Substitutions in a minibinder against a bacterial HicB family antitoxin

Target, a bacterial HicB family antitoxin from a toxin-antitoxin system: MNDILQYKGYYADIHFSADDEIFFGKLIGINDLVNFEADSVKGLKKAFKEAVDDYLETCKELKKEPNKTYKGSFNVRIPSELHKQAAIFAALKKITLNDFVRYAIDLTISTEKGSTDKLKHQLSK

Starting binder, a 68-residue minibinder: SIEEAIAEYLRGLAQYNRQLREADELIANAGSGEDLERAQKLRAAIASMLSRLLHSVSFKRAREVLAQ

Predicted complex (target, then binder):
């Protein structure tokens, strides 16, 4: 499990430098660089929120659209035969190809979580 | 990798320097005292973000490699 900070639709992961005794992170899932750091967990959470707010205000004042993360739209490339099979399957089930892909992603994530939990339970016996 | 960290650092520097030039242009073209004050505050905020990048722990090694 990863520690992910979330604020106003932006996400960051957390790292610690033992040598410098500092927590640090950056926004993930966007091209613009927005970084932050602090010497405490409370300070890091505050620095993260301030970094996001500063980024959004800077975009507003420069009249630029802020980068957005995880909009629910992305491009994939798959073998053409798999594309055909997915499209036919979706048509037979009377759902869109998008719905089929969403279902497949949901199922894969759910299955991996279930497998991980089942394995952890078995090892604890 | 160190190469990816250096590339990201350099992109960040370019990002903030571009934003500083845009803020300087807003300052130069400000038509009122209010517009000037807003543009100056914006420039100060961007300079603060650039300073944070220049002194960041996360890019300390990238800076050391670039200084060779």
């Amino acid at each position: 499990m990863n520690d992910i900070l979330q604020y106003k639709g932006y996400y960051a992961d957390i790292h610690f430098s033992a040598d410098d005794e500092i927590f640090f992170g950056k926004l993930i899932g966007i091209n613009d660089l927005v970084n932050f750091e602090a010497d405490s967990v409370k300070g890091l959470k505050k620095a993260f929120k301030e970094a996001v707010d500063d980024y959004l205000e800077t975009c507003k004042e420069l009249k630029k659209e802020p980068n957005k993360t995880y909009k629910g739209s992305f491009n994939v490339r798959i073998p053409s035969e798999l594309h055909k099979q997915a499209a036919i399957f979706a048509a037979l089930k009377k759902i869109t190809l998008n719905d089929f892909v969403r279902y497949a992603i949901d199922l894969t994530i759910s299955t991996e979580k279930g497998s991980t939990d089942k394995l952890k339970h078995q090892l604890s016996k | 990798s160190i190469e990816e960290a250096i590339a990201e650092y350099l992109r960040g520097l370019a990002q903030y320097n571009r934003q500083l030039r845009e803020a300087d242009e807003l300052i130069a073209n400000a038509g009122s005292g209010e517009d000037l004050e807003r543009a100056q505050k914006l420039r100060a905020a961007i300079a603060s973000m650039l300073s944070r990048l220049l002194h960041s722990v996360s890019f300390k090694r990238a800076r050391e490699v670039l200084a060779q």

The site on the target combined a helical stretch from D54 to L62, strand residues including I22, F24, K26 and E37, and the loop residues D20, D32, L33 and K64. In the starting model, the binder's first helix ran past target K26, D32 and L33 to L62 and K64, while its second helix lay along the helical stretch. The binder loop that followed covered the strands, and K60 in the third helix paired with target D20. All structures and outcomes here were computed, and none was backed by an experiment.

Round 1 introduced A45→R in the binder's second helix, which was predicted to stabilize the complex. Alanine had made no consistent contact, whereas arginine lay against target D54 and E57. A long, positively charged side chain probably suited this acidic surface, which a methyl group could hardly reach. The variant became the working design.

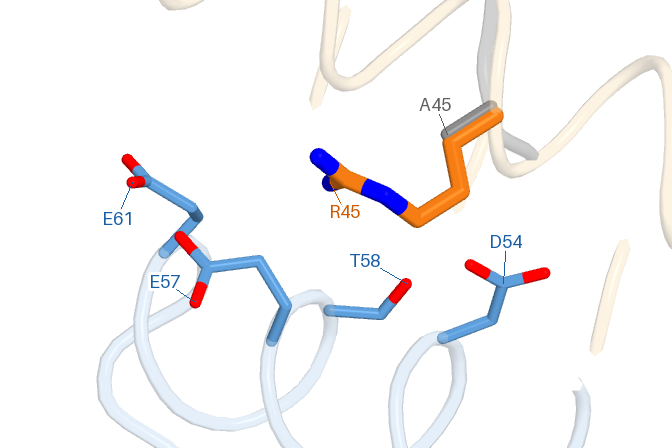
Binder A45→R beside target D54, E57, T58 and E61, with the old side chain in gray, the new one in orange and target residues in blue. These views use one predicted model apiece and draw its polar contacts as dashes; the text goes by what most predictions agree on, which may be fewer bonds.

In round 2, L54→Q in the second helix was computed to be neutral. Neither side chain engaged the target, which may explain why a polar amide could replace a hydrophobic group. Binder M49 picked up a contact with target T58 without evident benefit, and the working design kept L54.

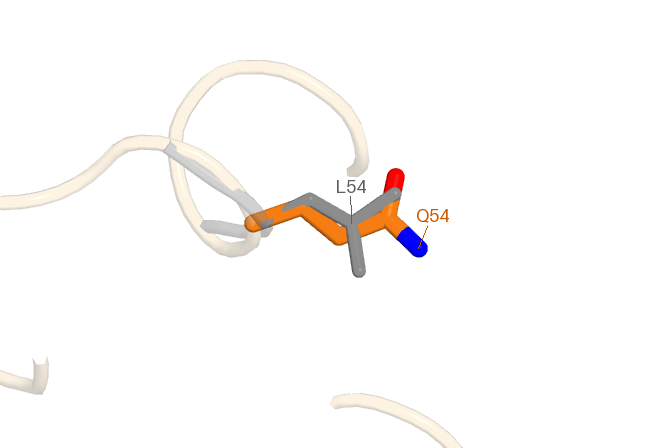
Binder L54→Q, with no target residue near enough to be drawn.

Round 3 tried F59→Y in the binder loop, and it was predicted to be tolerated. Both rings rested on target L33, suggesting that there was room for the added hydroxyl. Binder E8 lost its packing against target K26 and L33 at no clear overall cost. The substitution was not carried forward.

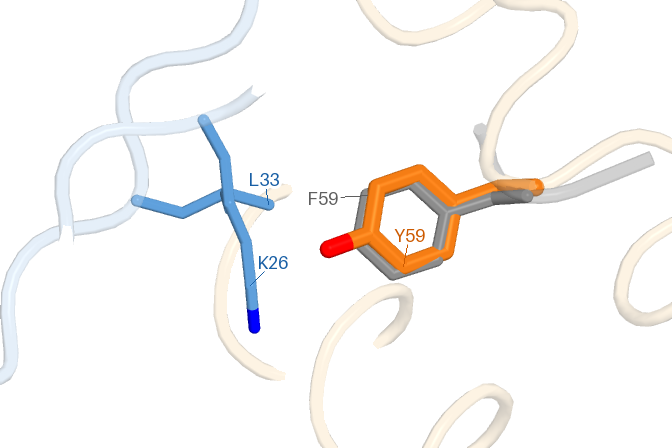
Binder F59→Y with target K26 and L33.

E8→L, in the first helix, made no appreciable difference to the prediction in round 4. Leucine touched target K26 and L33 just as glutamate had. A hydrocarbon side chain could apparently do the same job, so the negative charge seemed dispensable. The working design retained E8.

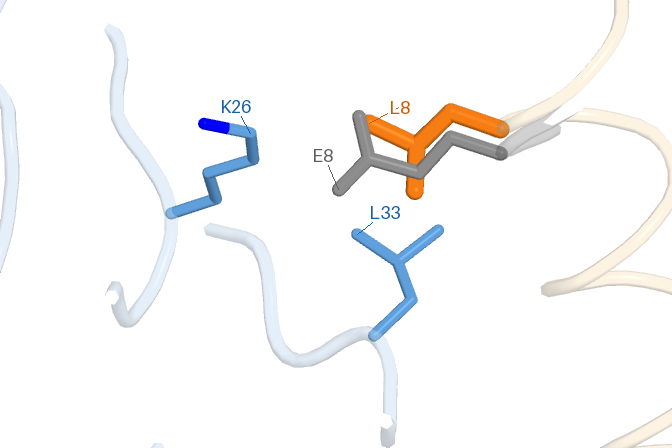
Binder E8→L next to target K26 and L33.

Round 5 placed L42→F in the second helix and was predicted to destabilize the complex severely. Phenylalanine met the same target residues as leucine, T58, E61 and L62, while binder E22 gave up its salt bridge to target K64 and settled against L62. The larger, rigid ring may have fitted poorly and disturbed its surroundings, although the contacts alone did not explain so large a penalty. Leucine stayed.

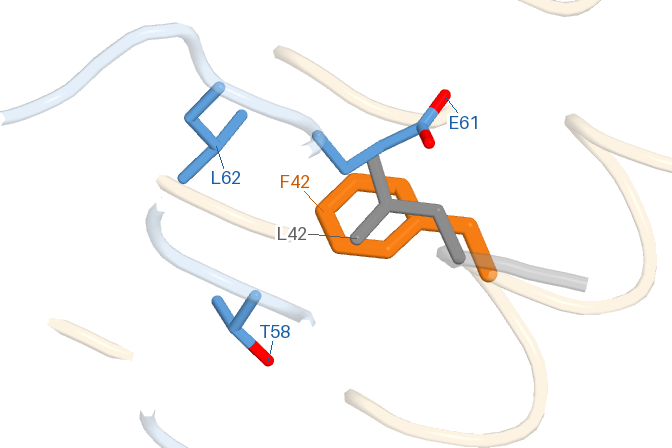
Binder L42→F among target T58, E61 and L62.

The loop substitution V57→L in round 6 was predicted to be tolerated, with no gain. Leucine kept the packing against target D20 and I22 and the backbone hydrogen bond to E37, but lost touch with F24. Meanwhile binder S58 gained hydrogen bonding to target E37, and binder M49 reached target T58. These changes may have offset one another, and valine was kept.

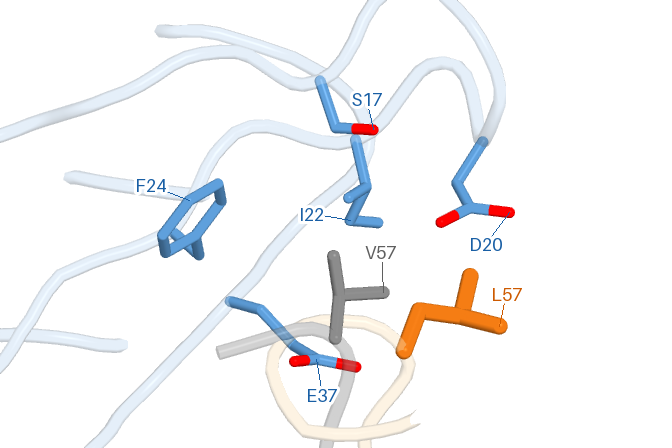
Binder V57→L with target S17, D20, I22, F24 and E37.

For round 7, R52→Y in the second helix was computed to be unfavorable. Arginine had only grazed target N35, A51 and D54. Tyrosine packed against target N35, F36 and E37, hydrogen bonding to the backbone of the latter two and to the E37 side chain. Binder V57 also gained packing on target E37, and binder S58 a hydrogen bond to target N35. The richer contacts did not account for the result; possibly the loss of a positive charge near target D54 outweighed them. R52 remained.

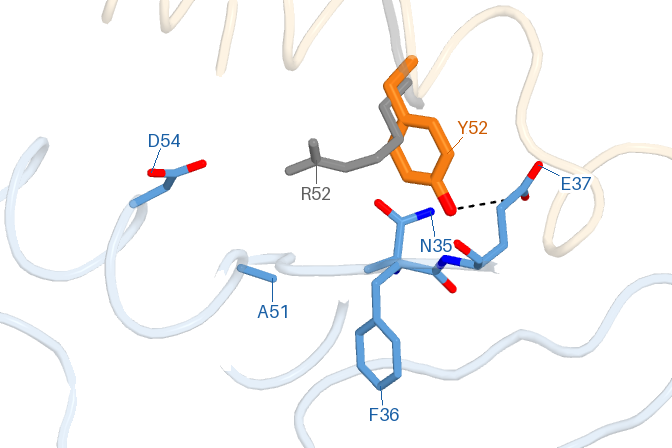
Binder R52→Y with target N35, F36, E37, A51 and D54.

Round 8 reversed a charge in the first helix with E8→K, which was predicted to be damaging. Lysine still lay against target K26 and L33, as glutamate had. Since uncharged leucine had been tolerated here, repulsion from target K26 was a likelier cause than the missing carboxylate. The substitution was dropped.

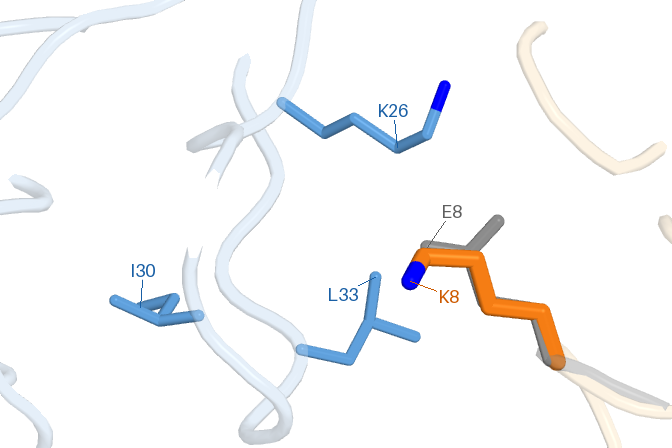
Binder E8→K near target K26, I30 and L33.

In round 9, Q15→K in the first helix left the predicted stability about where it was. Glutamine had packed against target D32 and hydrogen bonded to the backbone of L33, and lysine replaced these interactions with a salt bridge to D32. Binder M49 and V57 also gained contact with target T58 and E37, respectively. One polar interaction seemed to be worth about as much as the other, and Q15 was retained.

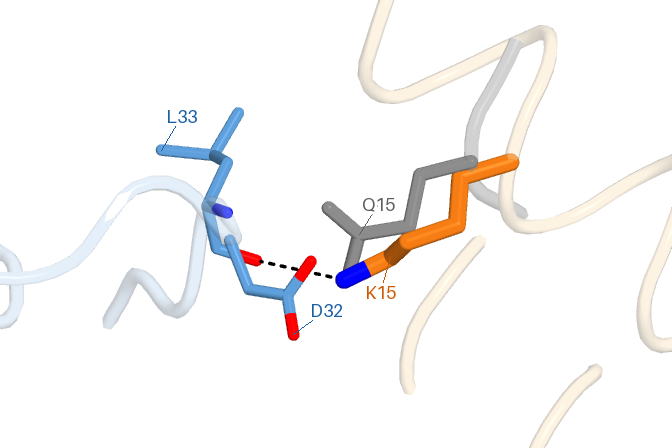
Binder Q15→K beside target D32 and L33.

Round 10 removed a first-helix side chain with E22→G and was computed to be neutral. The salt bridge to target K64 disappeared, and glycine only brushed target L62. The ion pair apparently contributed little, as is common where water competes for the charges. The working design was unchanged.

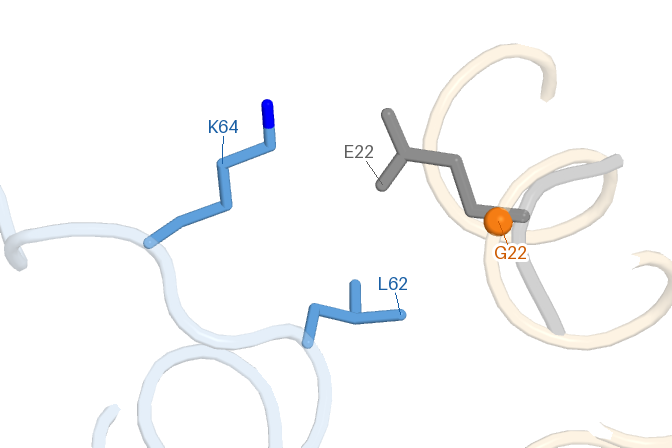
Binder E22→G with target L62 and K64.

At the same position, E22→Q was predicted to be tolerated in round 11. Glutamine leaned on target L62 in place of the salt bridge with K64. This supported the inference that the charge was optional, but offered no advantage, so glutamate stayed.

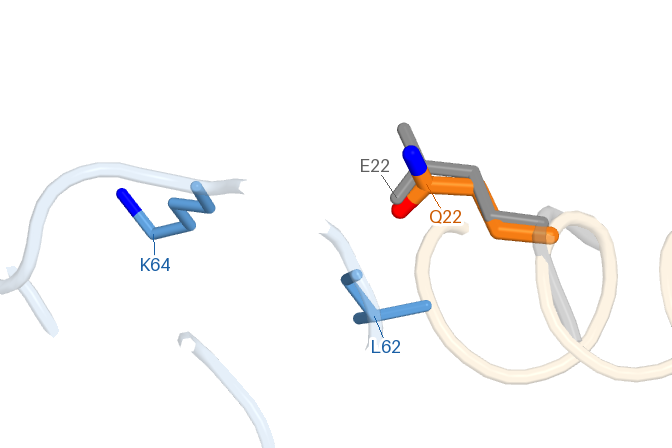
Binder E22→Q alongside target L62 and K64.

Round 12 brought Q19→M into the first helix, and it was computed to be favorable. Both residues packed against target L62, so the difference probably lay in the chemistry of that contact. Methionine is about as long as glutamine but offered the leucine a nonpolar thioether instead of an amide that prefers water. M19 joined R45 in the working design.

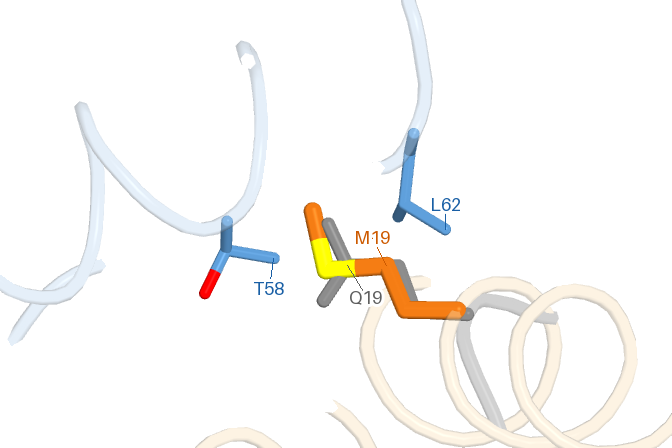
Binder Q19→M with target T58 and L62.

A39→F in the second helix, tested in round 13, was predicted to neither stabilize nor destabilize the complex. Alanine had no lasting contact, and even phenylalanine only skimmed target E61, suggesting a position at the rim of the interface. Binder R38 recovered the salt bridge to target E61 seen in the starting model. The substitution was not adopted.

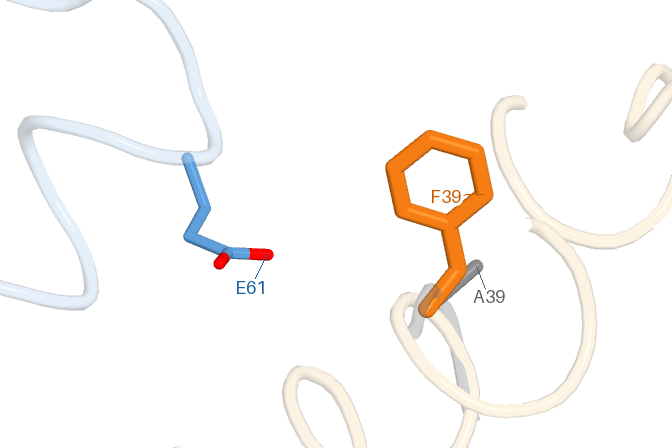
Binder A39→F near target E61.

Round 14 made N17→E in the first helix, with a neutral computed outcome. Neither asparagine nor glutamate held a contact with the target, so the added charge presumably had little to act on. The working design kept N17.

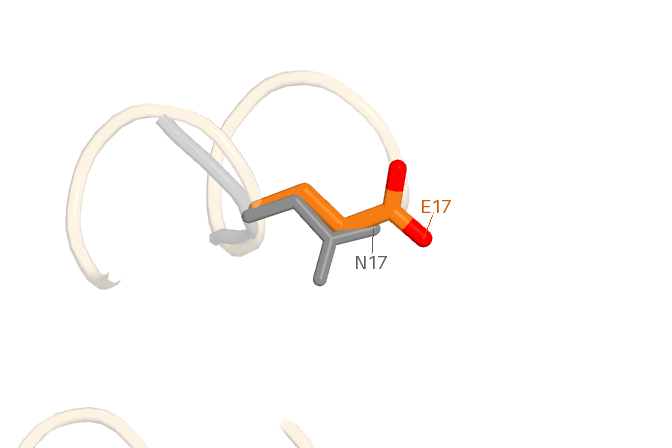
Binder N17→E, with no target residue within drawing distance.

In round 15, I46→T in the second helix was predicted to destabilize the complex. Isoleucine had packed against target T58, which the smaller, more polar threonine scarcely reached. The loss of nonpolar contact with the target helix was the likely cause, and isoleucine was retained.

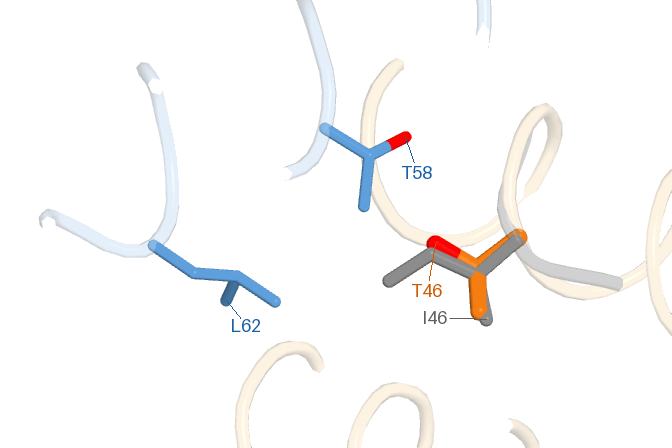
Binder I46→T with target T58 and L62.

Round 16 tried L42→M in the second helix, and this was computed to be unfavorable. Methionine preserved the contacts with target E61 and L62 but lost the one with T58. Together with the phenylalanine result, this suggested that hydrophobicity alone was insufficient and that leucine's compact, branched shape matched this spot. L42 stayed in place.

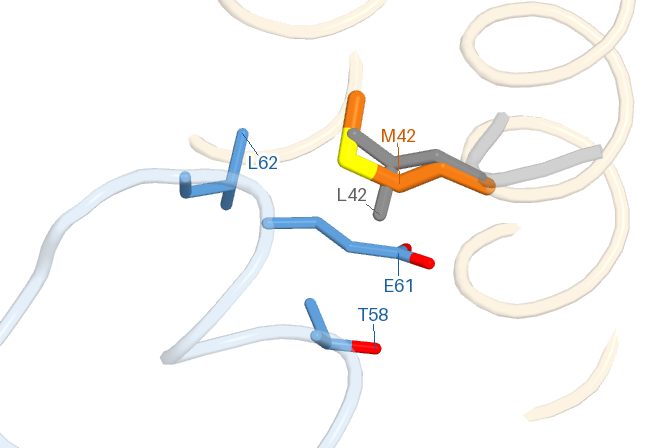
Binder L42→M against target T58, E61 and L62.

The first-helix substitution E22→I was predicted to be damaging in round 17. Isoleucine traded the salt bridge with target K64 for packing on L62, while binder M19 gained contact with target K64 and binder I46 with target L62. Losing the salt bridge could hardly be the reason, because glycine and glutamine had lost it harmlessly. The bulky β-branched side chain may have shifted the local packing, though the contacts did not settle the question. The variant was set aside.

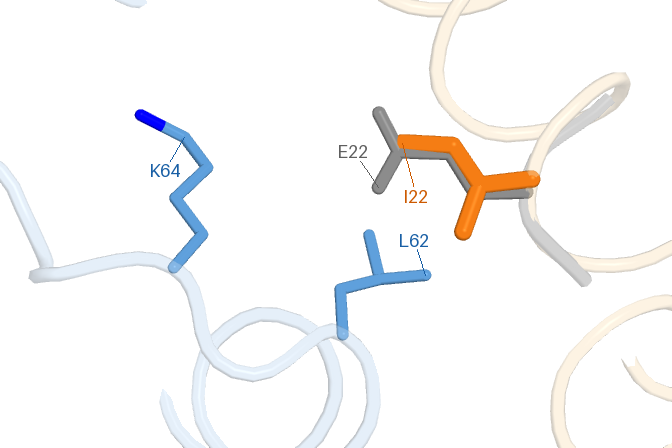
Binder E22→I with target L62 and K64.

Round 18 examined R45→F in the second helix, which was computed to be strongly unfavorable. In the working design, arginine lay against target D54 and E57 and by now also formed a salt bridge with E61. Phenylalanine kept only the D54 contact. An uncharged aromatic ring was probably a poor partner for this cluster of carboxylates, and arginine was kept.

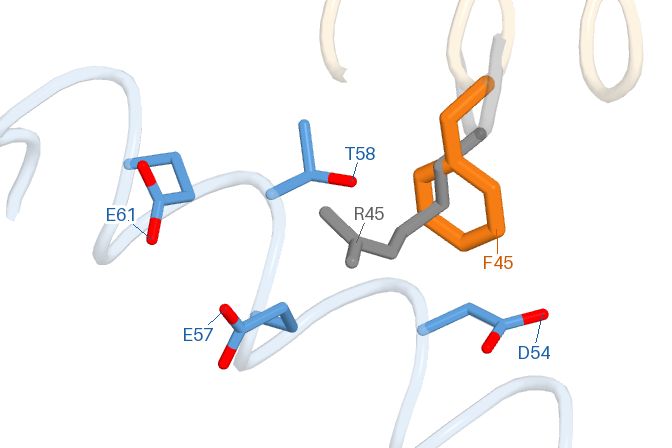
Binder R45→F beside target D54, E57, T58 and E61.

In round 19, S58→E in the binder loop was predicted to be advantageous. Serine had rested on target F24. Glutamate maintained that contact and extended to target K26, packing against it and forming a salt bridge. Its extra length and negative charge plausibly suited a surface with a lysine beside an aromatic ring. E58 was carried into the working design.

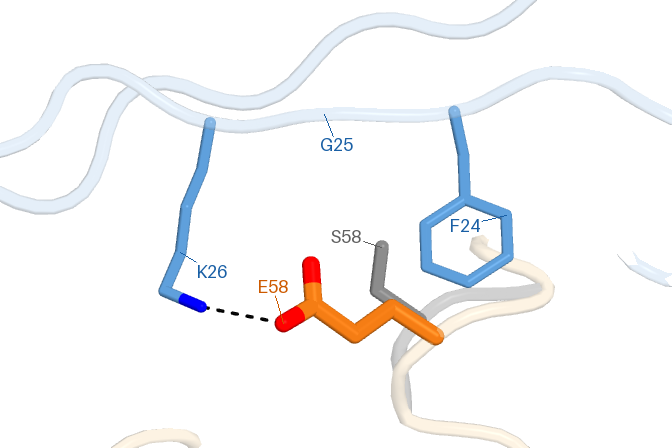
Binder S58→E with target F24, G25 and K26.

The best design overall was Q19→M/A45→R/S58→E. Its complex was predicted to be far more stable than the starting one, and its interface was modelled with confidence.

Final binder: SIEEAIAEYLRGLAQYNRMLREADELIANAGSGEDLERAQKLRARIASMLSRLLHSVEFKRAREVLAQ

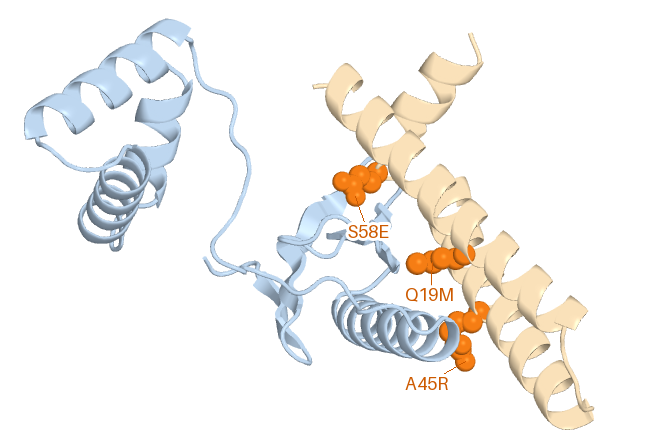
The whole final complex, with the target in pale blue, the binder in pale orange and the side chains of Q19→M/A45→R/S58→E as orange spheres.

Taken together, the predictions favored a binder that matched the target's charges around closely fitted nonpolar contacts. The acidic face of target D54, E57 and E61 was best served by arginine at binder position 45, along with R52, which in the final model formed a salt bridge with target D54. Near target K26, the predictions preferred glutamate at binder position 58 and accepted glutamate or leucine at 8. Against target T58 and L62, they favored leucine at binder position 42, isoleucine at 46 and methionine at 19.

The rest of the modelled interface included hydrogen bonds from binder Q15 and Y16 to the backbone of target L33, with binder L53 and F59 packed against that same leucine. Binder M49 lay on target D54 and Y55, binder V57 covered target I22 and F24 while bonding through its backbone to E37, and binder K60 paired with target D20. Conservative substitutions at binder positions 57 and 59 were tolerated, and those tried at 17, 39 and 54 brought no gain. On the binder, the predictions argued against an aromatic ring at 42, 45 or 52, methionine at 42, a small polar residue at 46, a positive charge at 8 and isoleucine at 22, even where the new side chain added contacts.